The target is a type II toxin-antitoxin system RelE/ParE family toxin from Acetobacterium wieringae, or possibly one domain of it.

Target sequence: MYKIEFYCDQNGKEPVLQYLEELACKNDKDSRIKLNKIRDYMKILKEHGTRAGEPYVKHIEGEIWELRPLRDRILFVGWDGNRFIWSYVKI

Starting nanobody, numbered sequentially along the chain: QVQLQESGGGLVQAGGSLRLSCAASGRTSKIYNMGWFRQAPGTEREFVAAINVFFDNEYYADSVKGRFTISIDKAKNTVYLQMNSLKPEDTAVYYCAASRRMPRGAPYEYWGQGTQVTVSS

Here is the predicted structure of the unmutated complex.
Amino acid sequence: MYKIEFYCDQNGKEPVLQYLEELACKNDKDSRIKLNKIRDYMKILKEHGTRAGEPYVKHIEGEIWELRPLRDRILFVGWDGNRFIWSYVKI
Amino acid sequence: QVQLQESGGGLVQAGGSLRLSCAASGRTSKIYNMGWFRQAPGTEREFVAAINVFFDNEYYADSVKGRFTISIDKAKNTVYLQMNSLKPEDTAVYYCAASRRMPRGAPYEYWGQGTQVTVSS
């Protein structure tokens, strides 16, 4: 299994986890579905790494990979030699 | 609204093992992080280990990596700390903590009473 972490900036901010918290707080069906899809993609990445391939992961550049668990959100993952770092969420 | 009860502390010889338990009760829905902190006399409370219960991610202080293992029984709302290869410097009061926040760096809102762990040489 691959180790996965969440990026934390120099000020202690954790953009991916903050986004996931926003989803968790909304208490509607769409937000629950989105949160669960992101968890499922993380599980796939833990089990298979980038070998899961498309449609789950797409290579962008160097050690940076793109995940699109949601139609309107892009999550970026980097590999640092030991672990995947979920670093950013883009609309 | 959330109560945490630690158990499993005690006296153990260096090189020995202990297993701490922390049972959560009350309004435990949407607890996203549970963890362990410790405080020796005259020191600041320090982080030991945590688990994110939504993603099952485990986090450890460098001083305990490879020796301590955090785990959770979600059906019982109980988190465990398996402490192996104990050293005298592990002597402290161990506190269970819980957070409804997803960010790892967010403050923990709920705390147990603590359980004493004493490691003799």

All structures and binding effects described here were computed, and none was measured.

## Candidate 1: Y32, F54 and F55

Y32→F + F54→G + F55→G was predicted to destabilize the complex relative to the starting design, the first incumbent. The binder's Y32, in CDR1, had rested on target A24. In CDR2, F54 had covered target L35 and R39, while F55 nestled among F6, L20, R39 and M42. The candidate had no reliable pose. Stripping two rings from a largely hydrophobic patch was a plausible cause, though the edits could not be separated.

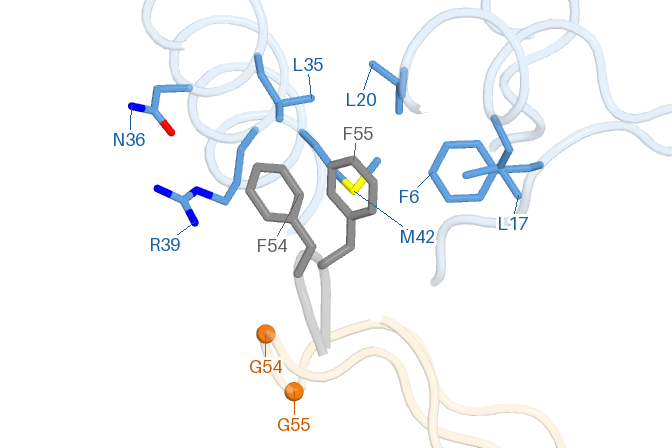
F55→G and F54→G laid onto the incumbent's pose near target F6, L20, L35, R39 and M42, with old side chains gray, new ones orange and target residues blue. Dashes in these pictures mark polar contacts in a single prediction; the text follows the consensus of the predictions, so the two can differ.

## Candidate 2: F54, R100 and G105

F54→W + R100→N + G105→L left predicted binding about the same. Tryptophan covered target L35 and R39 as phenylalanine had. In CDR3, position 100 still only grazed target E21, and L105 kept the backbone hydrogen bond to E14 while adding packing there. Binder F55 traded target R39 for L17, and Y32 and Y59 lost their contacts. Gains and losses seemed to cancel, and the incumbent stayed.

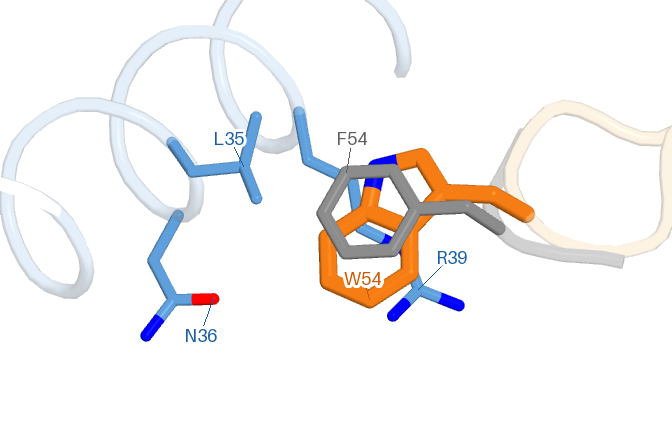
F54→W beside target L35, N36 and R39.

## Candidate 3: R104

R104→G, in CDR3, was expected to hurt, and the edit was dropped. The arginine had hydrogen-bonded to target E14 through its backbone, which glycine could also do in principle, yet no dependable pose emerged. Perhaps glycine loosened the loop, or the positive charge mattered near this acidic part of the target.

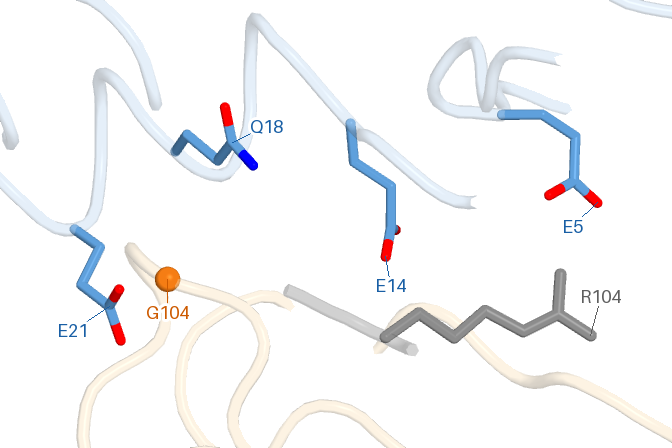
R104→G laid onto the incumbent's pose near target E14, Q18 and E21.

## Candidate 4: P103

P103→R made little difference to predicted binding. The CDR3 proline had leaned on target E21, whereas arginine formed a salt bridge with E14. The charges matched well, but binder G105 lost its hydrogen bond to E14, and F55 and Y59 slipped off target R39 and E5. Those losses may have offset the bridge, and proline was retained.

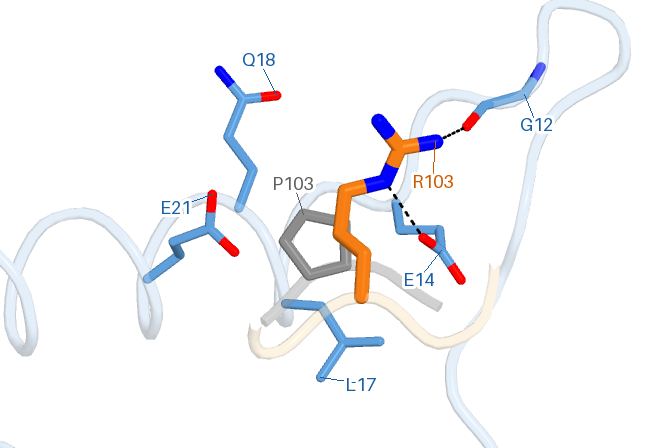
P103→R among target E14, L17, Q18 and E21.

## Candidate 5: F54, Y59 and R101

F54→W + Y59→T + R101→G was predicted to weaken binding and was set aside. Binder Y59, in CDR2, had packed on target E5, and R101, in CDR3, had both packed and formed a salt bridge with E21. The new pose was uncertain. Since W54 had been tolerated in candidate 2, suspicion fell more on the two shortened side chains.

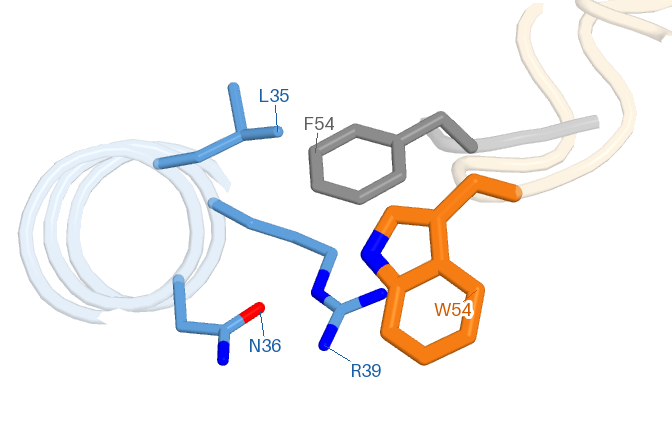
F54→W laid onto the incumbent's pose by target L35, N36 and R39.

## Candidate 6: N57, R101 and G105

With N57→S + R101→L + G105→L, the complex was predicted to be less stable, so the incumbent held. Binder N57, in CDR2, had hydrogen-bonded to target K46 and the backbone of I4. Serine has less reach, and leucine at 101 cannot make a polar bond to target E21. Either might have mattered more than the previously tolerated L105, but no trustworthy pose was available to check.

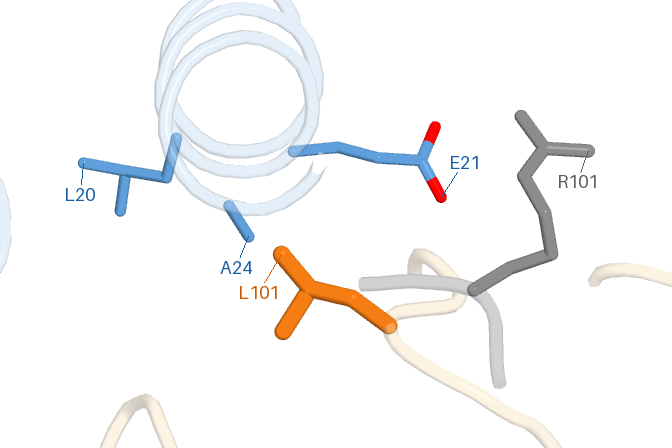
R101→L laid onto the incumbent's pose near target L20, E21 and A24.

## Candidate 7: F54

F54→T was expected neither to help nor to hurt, and it was not adopted. Threonine only brushed target R39, giving up the ring's packing there and on L35. Binder F55 and Y59 also lost touch with target F6 and E5. The contacts did not explain why this cost so little, but the ring at 54 seemed dispensable in this design.

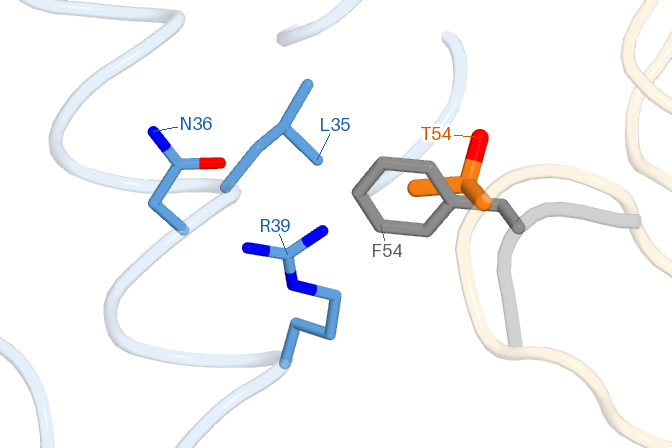
F54→T next to target L35, N36 and R39.

## Candidate 8: N57, R101 and R104

N57→R + R101→K + R104→K was predicted to destabilize the complex and went no further. Its placement on the target was unreliable. The lysines preserved charge near target E21 and E14, though with fewer hydrogen-bonding options than arginine. At 57, a long positive side chain replaced the asparagine that had bonded to target K46, inviting repulsion. No single edit could be blamed.

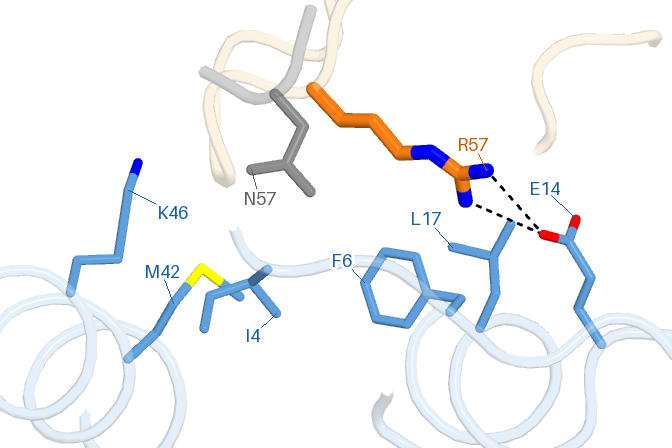
N57→R near target I4, F6, M42 and K46.

## Candidate 9: Y32

The single edit Y32→I was expected to hurt, so tyrosine stayed. Its ring had lain against A24 on a target helix, and with isoleucine no convincing pose was found. A flat ring may cover that small residue better than a branched chain, or it may help support the binder's own loops.

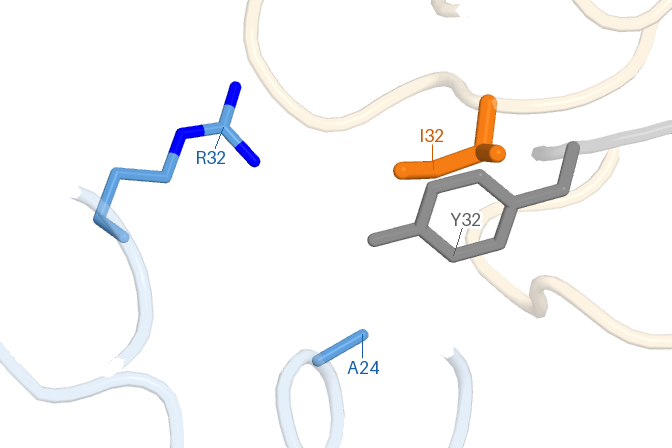
Y32→I near target A24 and R32.

## Candidate 10: D56, N57 and M102

D56→Q + N57→Q + M102→Y was predicted to weaken binding, leaving the incumbent in place. Binder M102, in CDR3, had fitted against target L20, E21 and L35, and a rigid tyrosine might not follow that surface as methionine did. In CDR2, D56 had only skimmed target K46, while lengthening N57 could have disturbed its hydrogen bonds. Without a settled pose, these remained guesses.

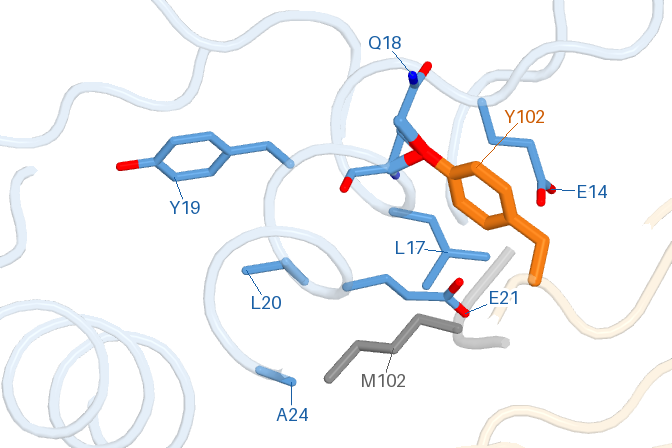
M102→Y near target L17, L20, E21 and A24.

## Candidate 11: F55, D56 and R101

The combination F55→M + D56→E + R101→K was expected to hurt and was discarded. No pose could be trusted. The edits at 56 and 101 kept their charges near target K46 and E21, while methionine replaced the ring seated among F6, L20, R39 and M42. That patch may need aromatic shape as well as hydrophobicity, although the edit was not tested alone.

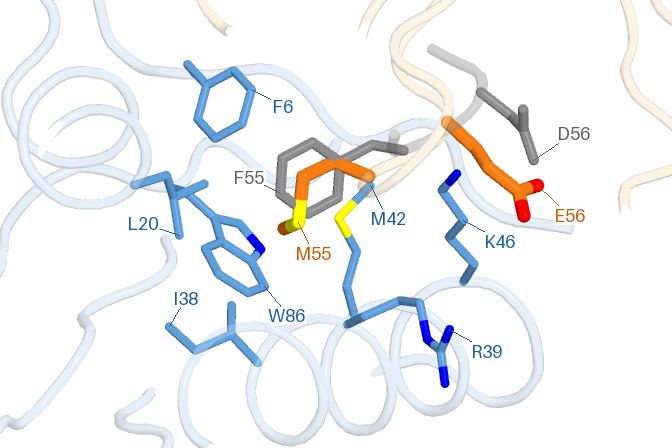
F55→M and D56→E near target F6, L20, R39, M42 and K46.

## Candidate 12: N57

N57→V was predicted to strengthen binding greatly, and this candidate became the incumbent. Valine gave up asparagine's hydrogen bonds to target I4 and K46 and packed on F6, in a target strand. Its neighbors gained too: F54 reached target N36, F55 reached I38, and D56 made a backbone hydrogen bond to K46. Binder Y59 lost its packing on E5, and G105 its bond to E14.

A compact nonpolar side chain apparently suited this spot better than a polar one and let CDR2 seat more closely. That reading also fitted the candidates carrying serine, arginine or glutamine here, although each had other edits.

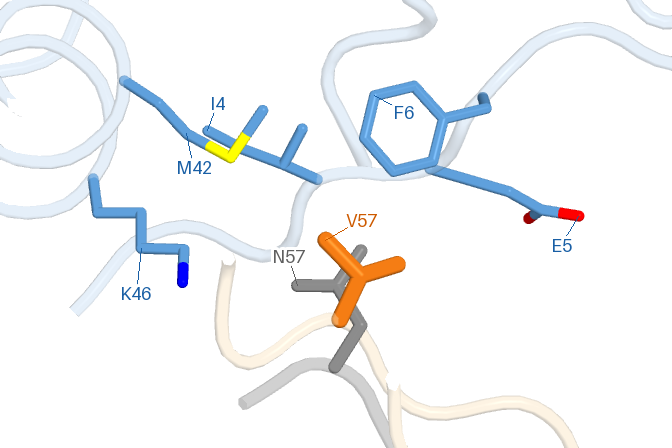
N57→V beside target I4, F6 and K46.

## Candidate 13: F54

F54→D was predicted to destabilize the complex severely, and phenylalanine was kept. The ring had spanned target L35, N36 and R39, and the aspartate variant found no reliable pose. Pairing with R39 might have looked attractive, but a charge against L35 would be costly to strip of water. Threonine's earlier tolerance suggested that charge was more of a problem than size, though that test preceded V57.

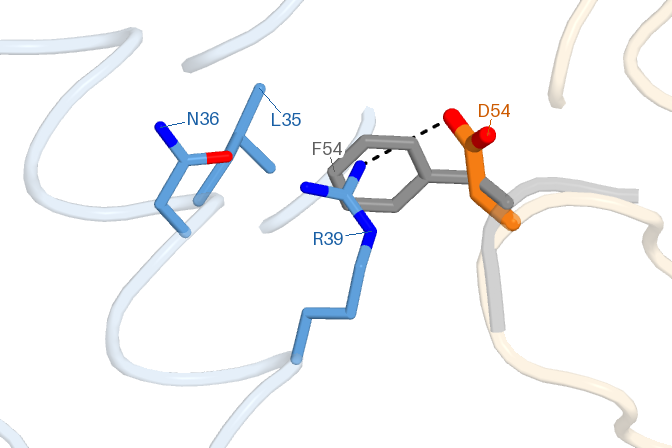
F54→D facing target L35, N36 and R39.

## Candidate 14: Y59

Y59→G was expected to hurt and was not kept. By now the tyrosine touched target F6 and L17 only lightly, and glycine made no lasting contact. The losses spread further: binder K30, P103 and R104 lost their contacts with target N27, E21 and E14, respectively. Y59 may therefore have helped hold the binder's shape or orientation.

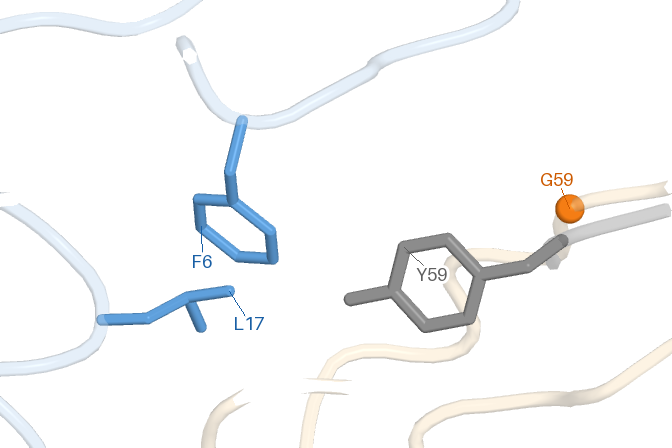
Y59→G near target F6 and L17.

## Candidate 15: P103

P103→R, this time alongside V57, was predicted to stabilize the complex, giving a new incumbent. Proline had simply packed on target E21. Arginine formed a salt bridge with E14, packed on Q18 and E21, and hydrogen-bonded to Q18 and, through its backbone, to E21. Binder R104 also settled onto target L17.

The same edit had been neutral in candidate 4. The firmer CDR2 seating may have positioned CDR3 so that a long positive side chain could make full use of this acidic surface.

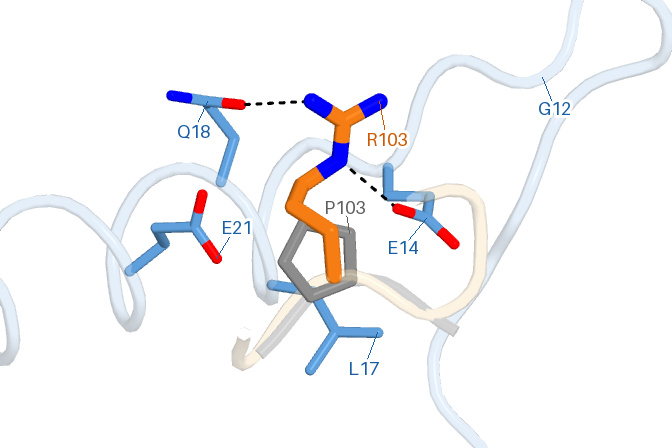
P103→R alongside target E14, Q18 and E21.

## Candidate 16: N52

N52→L, in CDR2, was predicted to weaken binding, so asparagine remained. It had made no consistent target contact, whereas leucine packed on target F6. However, binder F55 lost target I38, R103 lost its packing on Q18, and R104 came off L17. The added bulk seemed to win a local contact by nudging both loops out of place.

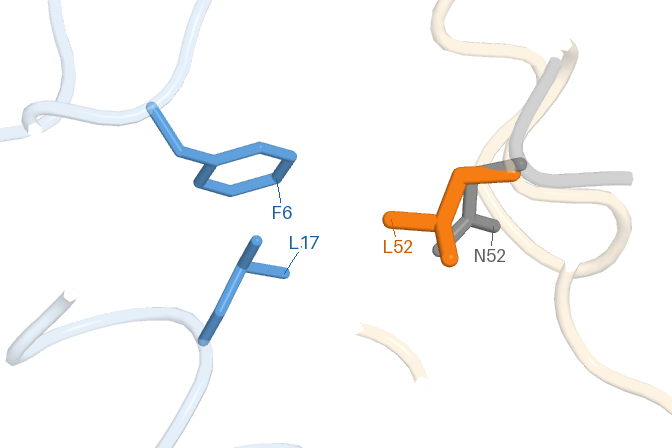
N52→L near target F6 and L17.

## Candidate 17: E58, R101 and G105

E58→P + R101→H + G105→S was expected to help, and all three edits passed into the incumbent. Binder E58, in CDR2, had hardly touched target K3, and proline made no steady contact, though it may have stiffened the chain. H101 kept the packing on target E21 and replaced the salt bridge with a hydrogen bond. S105 hydrogen-bonded to target E14, which glycine could reach only through its backbone.

Elsewhere, binder M102 gained target A24, and R104 bonded to the backbone of F6. The framework residue K74 came close to target R39, a potentially unfavorable pairing of like charges. The gain could not be credited to any one edit.

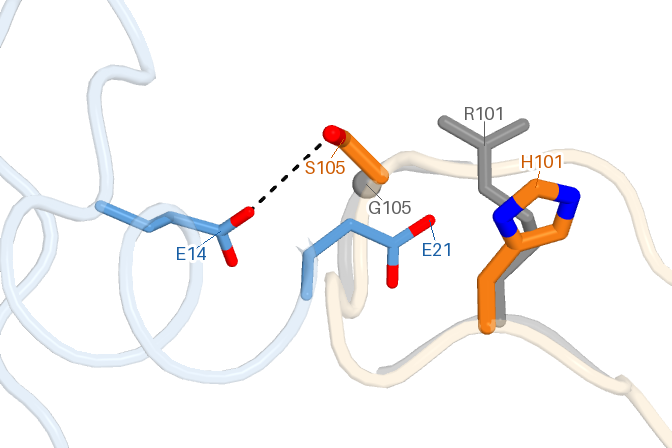
R101→H and G105→S with target E21 and E14.

## Candidate 18: H101, M102 and S105

H101→K + M102→R + S105→K was predicted to weaken binding sharply and was rejected. Binder H101 and S105 had hydrogen-bonded to target E21 and E14, with M102 lying across L20, E21 and A24. Despite the nearby glutamates, the added positive charge yielded no credible pose. Arginine may have suited L20 and A24 poorly, or five consecutive positive residues may have repelled one another.

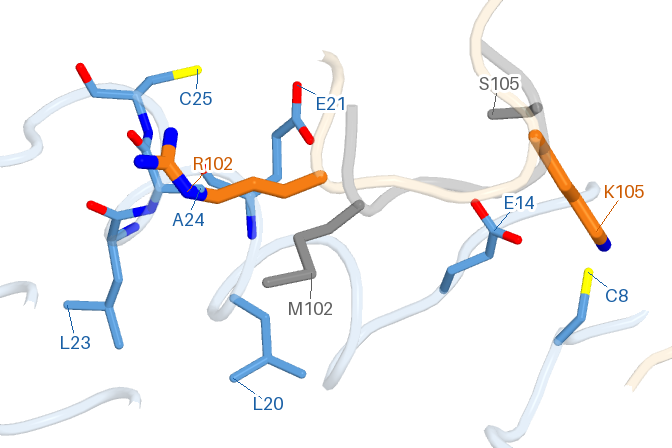
M102→R and S105→K laid onto the incumbent's pose near target E14, L20, E21 and A24.

## Candidate 19: F54, F55 and R103

F54→D + F55→E + R103→Q was expected to hurt badly, and the incumbent stood. Acids replaced both rings over target F6, L20, L35, I38 and M42, and glutamine removed the charge that by now paired binder R103 with target E21. No stable placement emerged. D54 had been very damaging alone, so the cost of the other edits was unclear.

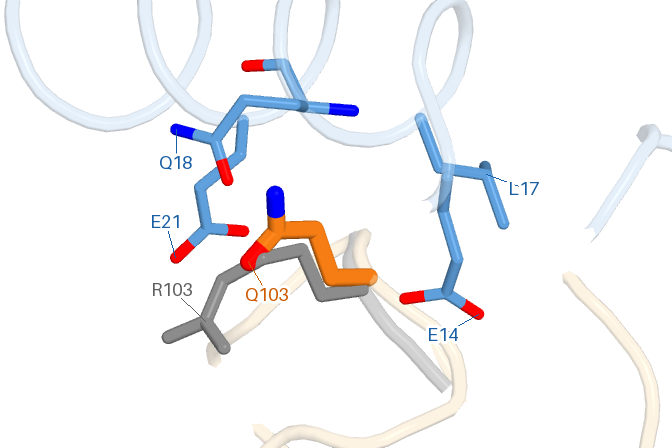
R103→Q laid onto the incumbent's pose near target E14, Q18 and E21.

## The final design and what the target wants

The best design overall was candidate 17, carrying N57→V + E58→P + R101→H + P103→R + G105→S. It had a confidently modelled interface and was predicted to bind far more strongly than the starting nanobody.

Final sequence: QVQLQESGGGLVQAGGSLRLSCAASGRTSKIYNMGWFRQAPGTEREFVAAINVFFDVPYYADSVKGRFTISIDKAKNTVYLQMNSLKPEDTAVYYCAASRHMRRSAPYEYWGQGTQVTVSS

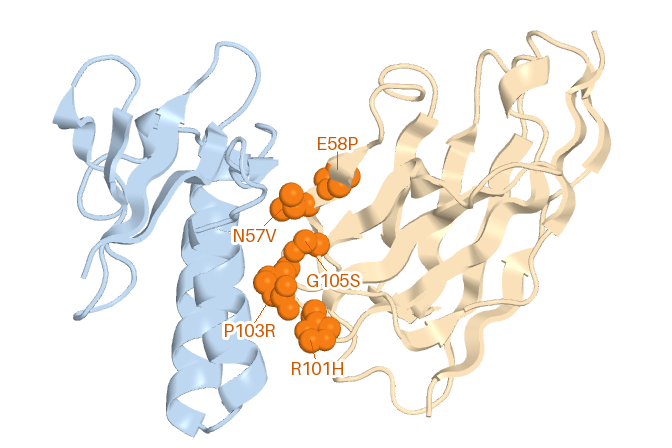
The whole final complex, with the target pale blue, the binder pale orange and the side chains that differ from the start as orange spheres.

The predictions favored a nonpolar CDR2 surface against the target's hydrophobic patch. Binder F55 sat among target F6, L20, I38, R39 and M42, with a compact V57 on I4 and F6, the clearest single gain. Position 54 appeared to accept uncharged side chains of varied size beside target L35.

In CDR3, they favored well-placed positive and hydrogen-bonding groups around target E14 and E21: arginines at 103 and 104 and, with less certainty, histidine at 101 and serine at 105. Every design that was carried forward kept a flexible, nonpolar M102 against target L20. The tyrosines at 32 and 59 also appeared worth keeping despite their modest contacts.

The predictions argued against an acid at 54, leucine's bulk at 52, and glycine at 59 or 104. From combined edits only, they also disfavored losing the ring at 55 or crowding more positive charge into CDR3.